Scientist: The target is a DUF3291 domain-containing protein from Alphaproteobacteria.

Target sequence: MRLAELNVGYARYPLDDPRMAGFMDNLDKLNALAELSKGYIWRMKSDSGNATDLAVPGDEELISNMSVWEDVESLGDYVFNTIHAKFYEKRPAWFENMTRHHFVMWWIEDDHIPTLEEAMQRLAHLQEHGSSDHAFGWDAVDMTAYRQCEIAAE

Starting minibinder: SKEEVERAVRELERAGLSPEEIIRILLYAAARAPTKQEYGEIADAVLEVAFEGFPDDSEKQDEVFELLKKVFRMPPEEAEEYLRKYFEEKSQ

Backbone model:
Amino acid sequence: MRLAELNVGYARYPLDDPRMAGFMDNLDKLNALAELSKGYIWRMKSDSGNATDLAVPGDEELISNMSVWEDVESLGDYVFNTIHAKFYEKRPAWFENMTRHHFVMWWIEDDHIPTLEEAMQRLAHLQEHGSSDHAFGWDAVDMTAYRQCEIAAE
Amino acid sequence: SKEEVERAVRELERAGLSPEEIIRILLYAAARAPTKQEYGEIADAVLEVAFEGFPDDSEKQDEVFELLKKVFRMPPEEAEEYLRKYFEEKSQ
């Protein structure tokens, strides 16, 4: 079994706006760091090298990012124990606050390649039912091993 | 290890080294990293020092990232030579 994750958001400004530069100019750094991280398997990307130009079916303004990791610990080490945590803390400056979950994890078979449609169904399940064996957030994970970076609980 | 890299950075900061000096040391360490995982730990530290030391200088942050990418793609001896030439030119 491997761990898949999806995060989504609506950008507050056009992606080429200077107010988005802290996000857009550092995507390559964060993606490169993920690819060097223990337990990294792959990430969704276009020929651009990132996923900001991949449309979510039925919602072209929604920005999404998806990746696959060996386990939750490997993903957590990247998310909370690298510079990624500092960029996540700045998320409210670049993306609209959402009233529902914007991040989901779920288990996949080792040779499965998740699709964006599949990922959006997992996110919807988490949003409707909360964390379960089908779809879960960080509230279902023991967080004692990670840096003090505050996690949005919901 | 990640803890060893973080401790080394804190020691260099306490010794009064600038972000530029610390990044130089870490880039040489990255060039000699024996594994992809160890390289990644050092690369994270380089980026953390660059982000904290030059928070409003995206051009310098990008320059540091380009150095990391070049060092990763080179054999150790070639990477060390590249860094030596880079830093020699920068000191001019």

All structures and binding effects here are model predictions, so experiments might show something different.

In the first step, does the binder gain or lose affinity with L47N+F65Y?

Colleague: It is predicted to lose a great deal. In the parent sequence, L47 in helix 3 rests against target K29, and F65 in helix 4 covers target D28, K29 and A32. The variant has no reliable placement, so its contacts are unknown. Both swaps add polarity where hydrophobic contact may be needed, but their effects can't be separated.

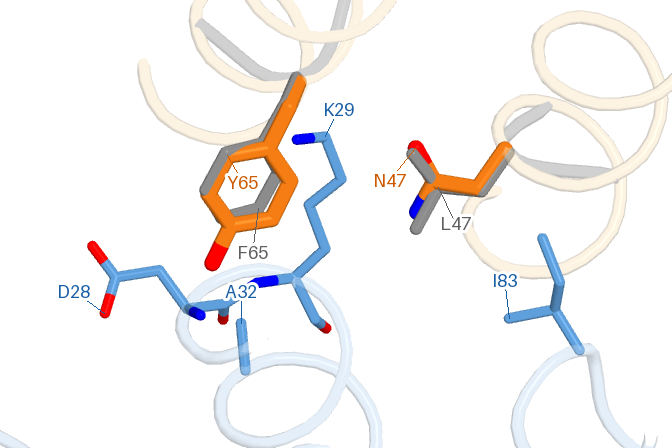
F65Y and L47N are laid onto the earlier design's pose near target D28, K29, A32 and I83, with old side chains gray, new ones orange and target residues blue. Each close-up shows one of several predicted models, with close polar atoms joined by dashes; some don't hold up in repeat predictions, and the text doesn't count them.

Scientist: Does K2R+S58P improve recognition of the target?

Colleague: Yes, predicted recognition improves, and this becomes the parent sequence. In helix 1, K2 touches target N81 and hydrogen-bonds to its backbone. Arginine keeps that hold and adds a salt bridge to target D77, plausibly through its longer reach. Position 58, in helix 4, has no lasting target contact as serine or proline. R2 offers the visible explanation, though proline could contribute by stiffening the binder.

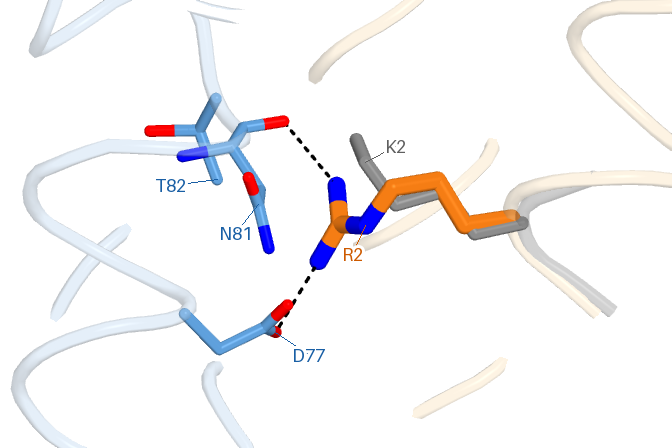
K2R is shown with target D77, N81 and T82.

Scientist: Predict the consequence of E52D for target engagement.

Colleague: Probably no change, so the parent sequence stays. Both acids form a salt bridge from helix 3 to target K86, whose flexibility may accommodate the shorter aspartate. Binder E48 also picks up a hydrogen bond to the backbone of target I83, without evident benefit.

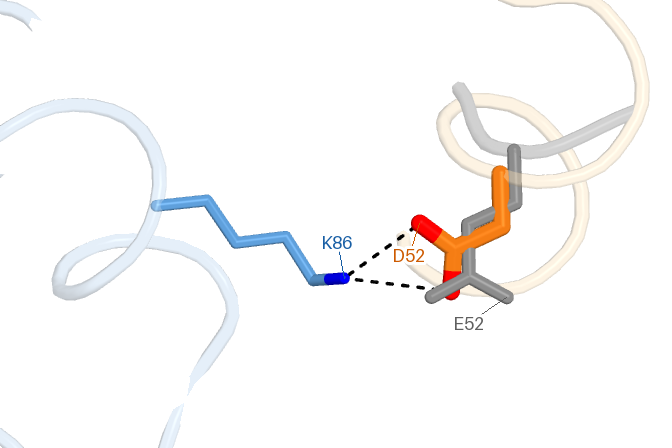
E52D is shown with target K86.

Scientist: Does L47V improve the binder's affinity?

Colleague: No, predicted affinity drops sharply. The parent's leucine lies against target K29 and L33, whereas valine touches target I83 instead. Binder D44 also loses contact with L33. Valine is still hydrophobic, but it is shorter and branches next to the backbone, so it probably fills this space poorly.

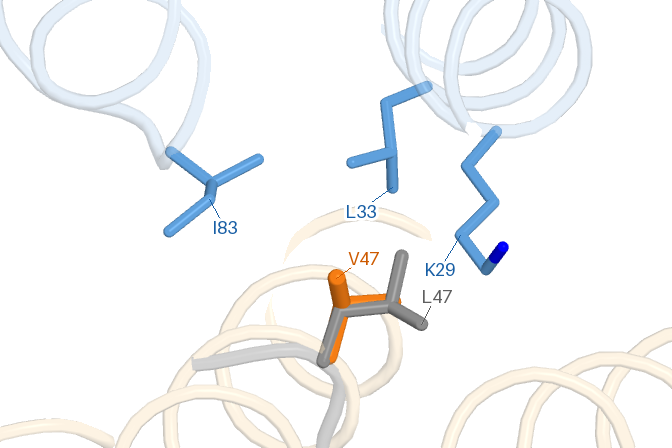
L47V is shown with target K29, L33 and I83.

Scientist: Tell me whether E48L+D62N affects binding.

Colleague: It doesn't appear to in the predictions, and neither swap is kept. In helix 3, E48 touches target I83, while leucine reaches both I83 and K86. In helix 4, D62's salt bridge to target K29 becomes a hydrogen bond with asparagine. Binder F51 also trades target N26 and K29 for K86 and K90. The swaps could each be harmless, or they could cancel.

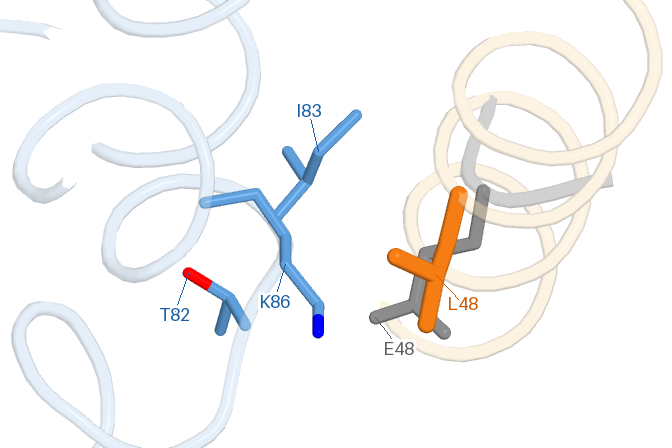
E48L is shown with target T82, I83 and K86.

Scientist: Does D62N alone gain or lose affinity?

Colleague: It loses affinity in the model, so D62 stays. Again the salt bridge to target K29 gives way to a hydrogen bond. Asparagine has nearly the shape of aspartate, which suggests the negative charge matters. It also implies that E48L offsets this loss when the two come together.

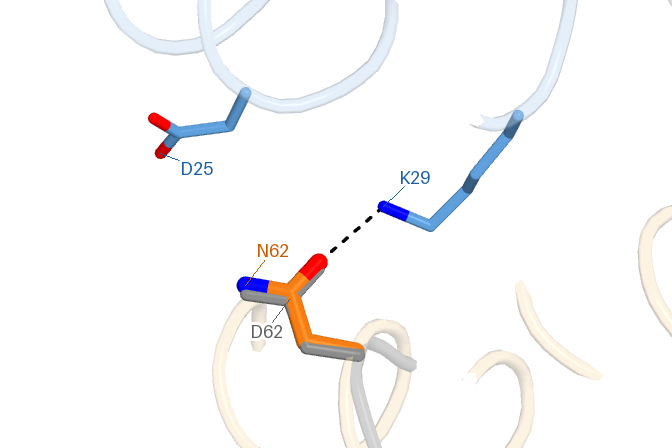
D62N is shown with target D25 and K29.

Scientist: Is recognition better with L47I+F72I?

Colleague: No, it is predicted to be much worse. Isoleucine at 47 retains leucine's contacts with target K29 and L33. In helix 4, however, F72 leans on target L36, which the smaller isoleucine only grazes. Binder E48 gains a salt bridge to target K86, and binder F51 loses target N26. Poorer coverage of L36 is a plausible cause, but the changed branching at 47 may cost something too.

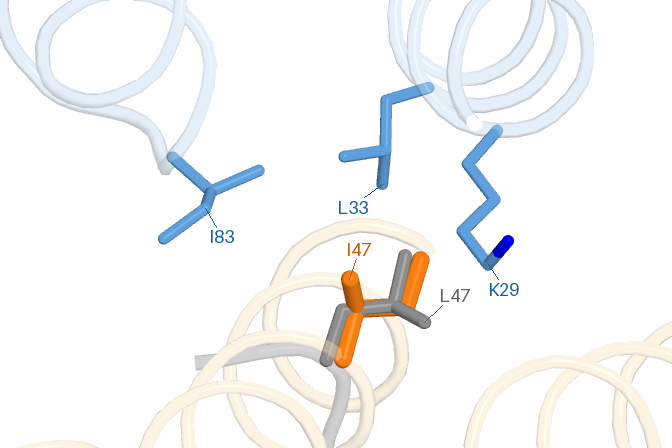
L47I is shown with target K29, L33 and I83.

Scientist: What would R2Y+D44P do to engagement?

Colleague: Probably weaken it greatly, and the model finds no convincing arrangement for the complex. Tyrosine lacks the charge that pairs R2 with target D77. D44, in helix 3, sits against target L33 and T82 and hydrogen-bonds to the backbone of target I83. Proline's side chain can't make that bond and may kink the helix. Either swap could be responsible.

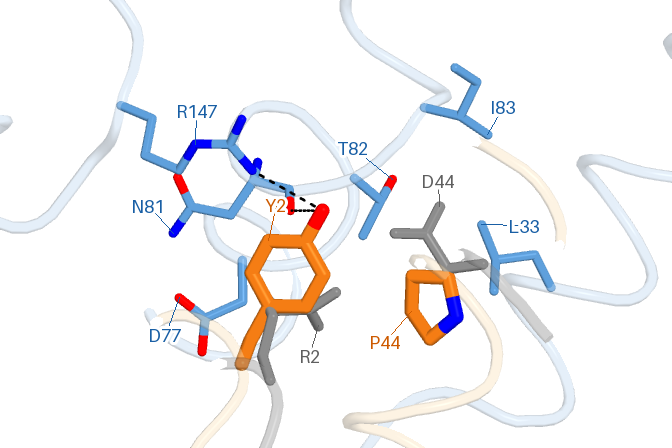
R2Y and D44P are shown with target L33, D77, N81, T82, I83 and R147.

Scientist: Does E52D+F65W improve affinity?

Colleague: Yes, computed affinity improves, and both swaps enter the parent sequence. D52 preserves the salt bridge to target K86. Tryptophan covers target D28, K29 and A32 as phenylalanine does, and adds a hydrogen bond to D28, which its ring NH can donate. Since E52D alone is neutral, F65W probably supplies the gain.

Other contacts shift as well. Binder E48 bonds to the backbone of target I83 and pairs with K86, while binder F51 moves from target N26 and K29 toward K86. Binder K36 loses its hydrogen bond to the backbone of target E35.

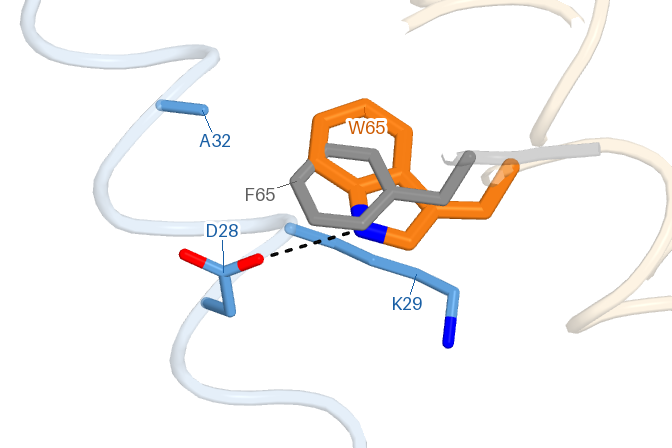
F65W is shown with target D28, K29 and A32.

Scientist: Does D44N affect how the binder binds?

Colleague: It seems to: predicted binding improves, making this the new parent sequence. Asparagine keeps aspartate's contacts with target L33 and T82 and its hydrogen bond to the I83 backbone, while binder E48 loses its salt bridge to target K86. Those contacts don't explain the gain. One possibility is that a neutral amide is easier than a charge to shield from water beside hydrophobic residues.

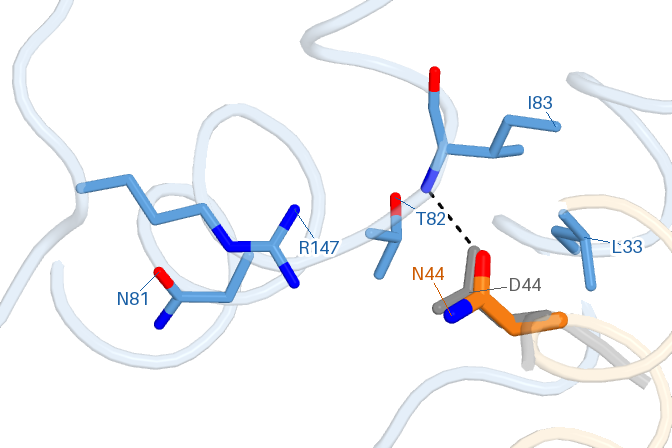
D44N is shown with target L33, N81, T82, I83 and R147.

Scientist: With E6D, is affinity gained or lost?

Colleague: Neither, according to the prediction, so E6 stays. Glutamate and aspartate both form a salt bridge from helix 1 to R147, in a target loop. Side-chain length seems to matter little between these two acids.

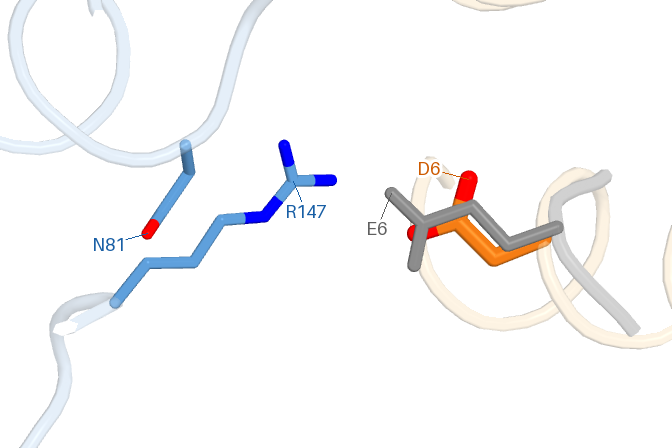
E6D is shown with target N81 and R147.

Scientist: Does E48R+D52W improve recognition?

Colleague: No, modelled recognition worsens. Arginine at 48 still touches target I83, but loses glutamate's hydrogen bond to that backbone and its salt bridge to target R147. Tryptophan at 52 lies against target I83 and K86, giving up aspartate's charge pairing with K86. Binder E6 also parts from target R147, and binder K69 from target D28. Removing acids and adding a positive charge probably suits this basic patch badly, though neither swap is isolated.

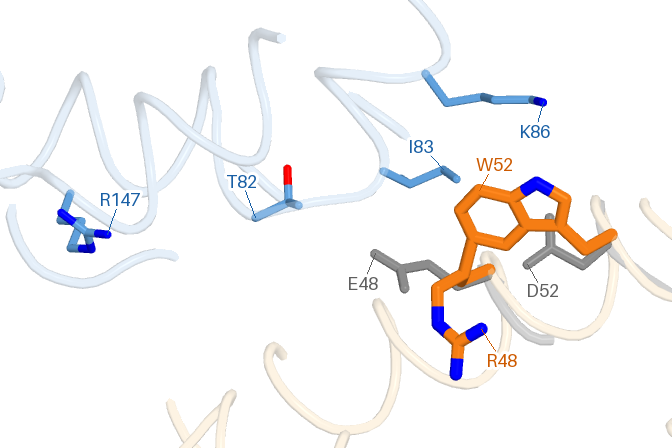
E48R and D52W are shown with target T82, I83, K86 and R147.

Scientist: What do you predict for engagement with L47I+D52E?

Colleague: Probably weaker engagement, so the parent sequence stands. E52 keeps the salt bridge to target K86. I47 keeps target K29 and L33 and additionally touches I83, but binder F51 loses contact with I83 and binder E48 loses its hydrogen bond there. The two acids at 52 perform alike in an earlier parent, so isoleucine is the likelier cause, perhaps by displacing its neighbors.

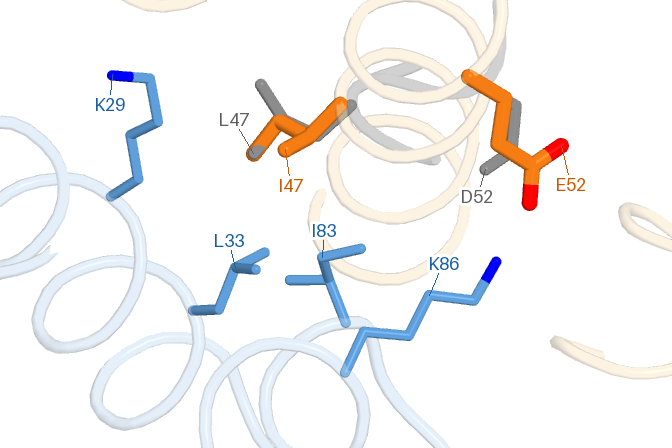
L47I and D52E are shown with target K29, L33, I83 and K86.

Scientist: Does affinity improve with D62T+K69L?

Colleague: No, it is predicted to fall steeply. These helix 4 positions hold salt bridges in the parent sequence, D62 to target K29 and K69 to target D28. Threonine scarcely reaches K29, and leucine makes no persistent target contact. Binder W65, lying between them, also loses its hydrogen bond and packing with D28. The charge pairs may help seat the ring, though their individual shares are unclear.

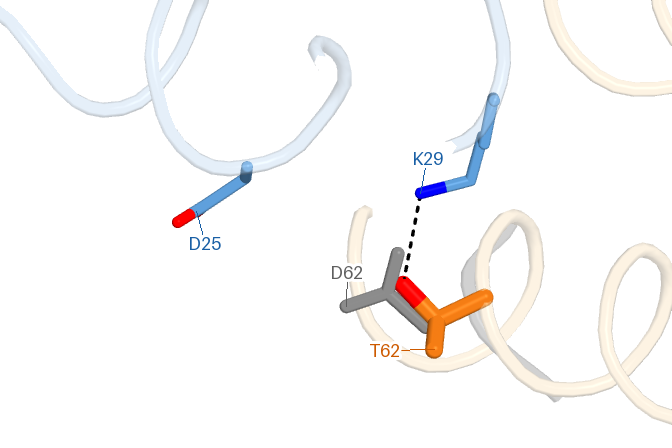
D62T is shown with target D25 and K29.

Scientist: Tell me whether N44M+W65Y affects binding.

Colleague: It seems to: predicted binding weakens greatly, with no dependable placement on the target. Methionine can't reproduce N44's hydrogen bond to the backbone of target I83. Tyrosine is smaller than W65 and positions its donor differently, so it may fit target D28, K29 and A32 less well. Both variants with Y65 fare badly, but each carries another swap, so tyrosine can't be singled out.

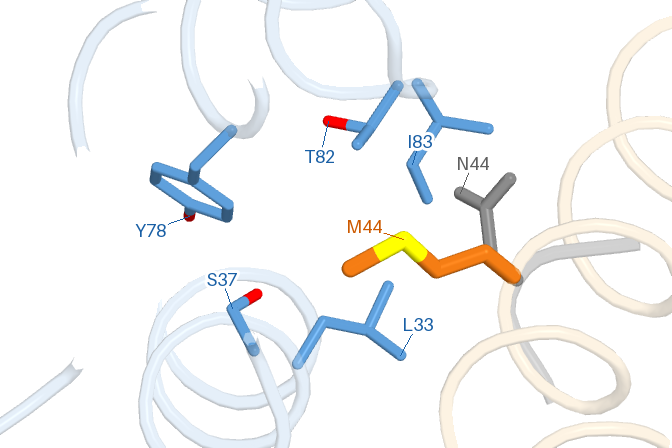
N44M is shown with target L33, S37, Y78, T82 and I83.

Scientist: Which design comes out best overall?

Colleague: The one carrying K2R+D44N+E52D+S58P+F65W. It is predicted to bind far better than the starting design, with a confidently modelled interface.

Final sequence: SREEVERAVRELERAGLSPEEIIRILLYAAARAPTKQEYGEIANAVLEVAFDGFPDDPEKQDEVWELLKKVFRMPPEEAEEYLRKYFEEKSQ

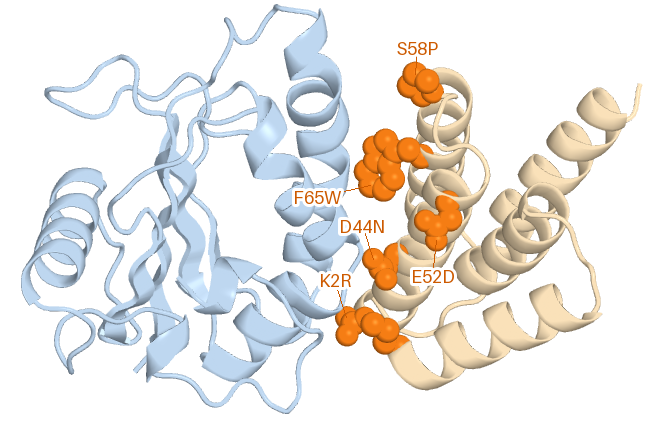
The whole final complex is shown with the target pale blue, the binder pale orange and side chains that differ from the start as orange spheres.

Scientist: What does this target want from a binder?

Colleague: The predictions favor a hydrophobic center on binder helices 3 and 4. That means leucine at 47 against target K29 and L33, and tryptophan at 65 over target D28, K29 and A32. The binder's aromatic F51 lies against target I83 and F87, and its Y39 and F72 against target L36, though 39 and 51 are never varied. At 44, neutral asparagine is favored for bonding to the target's I83 backbone.

Around that center, they favor complementary charges: binder R2 for target D77, binder K69 for target D28, and binder D62 for target K29. Either acid serves at 6, facing target R147, and at 52, facing target K86. Binder E48 also pairs with R147, although leucine appears workable there.

They argue most directly against valine at 47 and removing the charge at 62. On evidence from paired swaps, they also discourage isoleucine or asparagine at 47, proline or methionine at 44, tyrosine at 2 or 65, a smaller residue at 72, leucine at 69, and replacing the acids at 48 and 52 with arginine and tryptophan.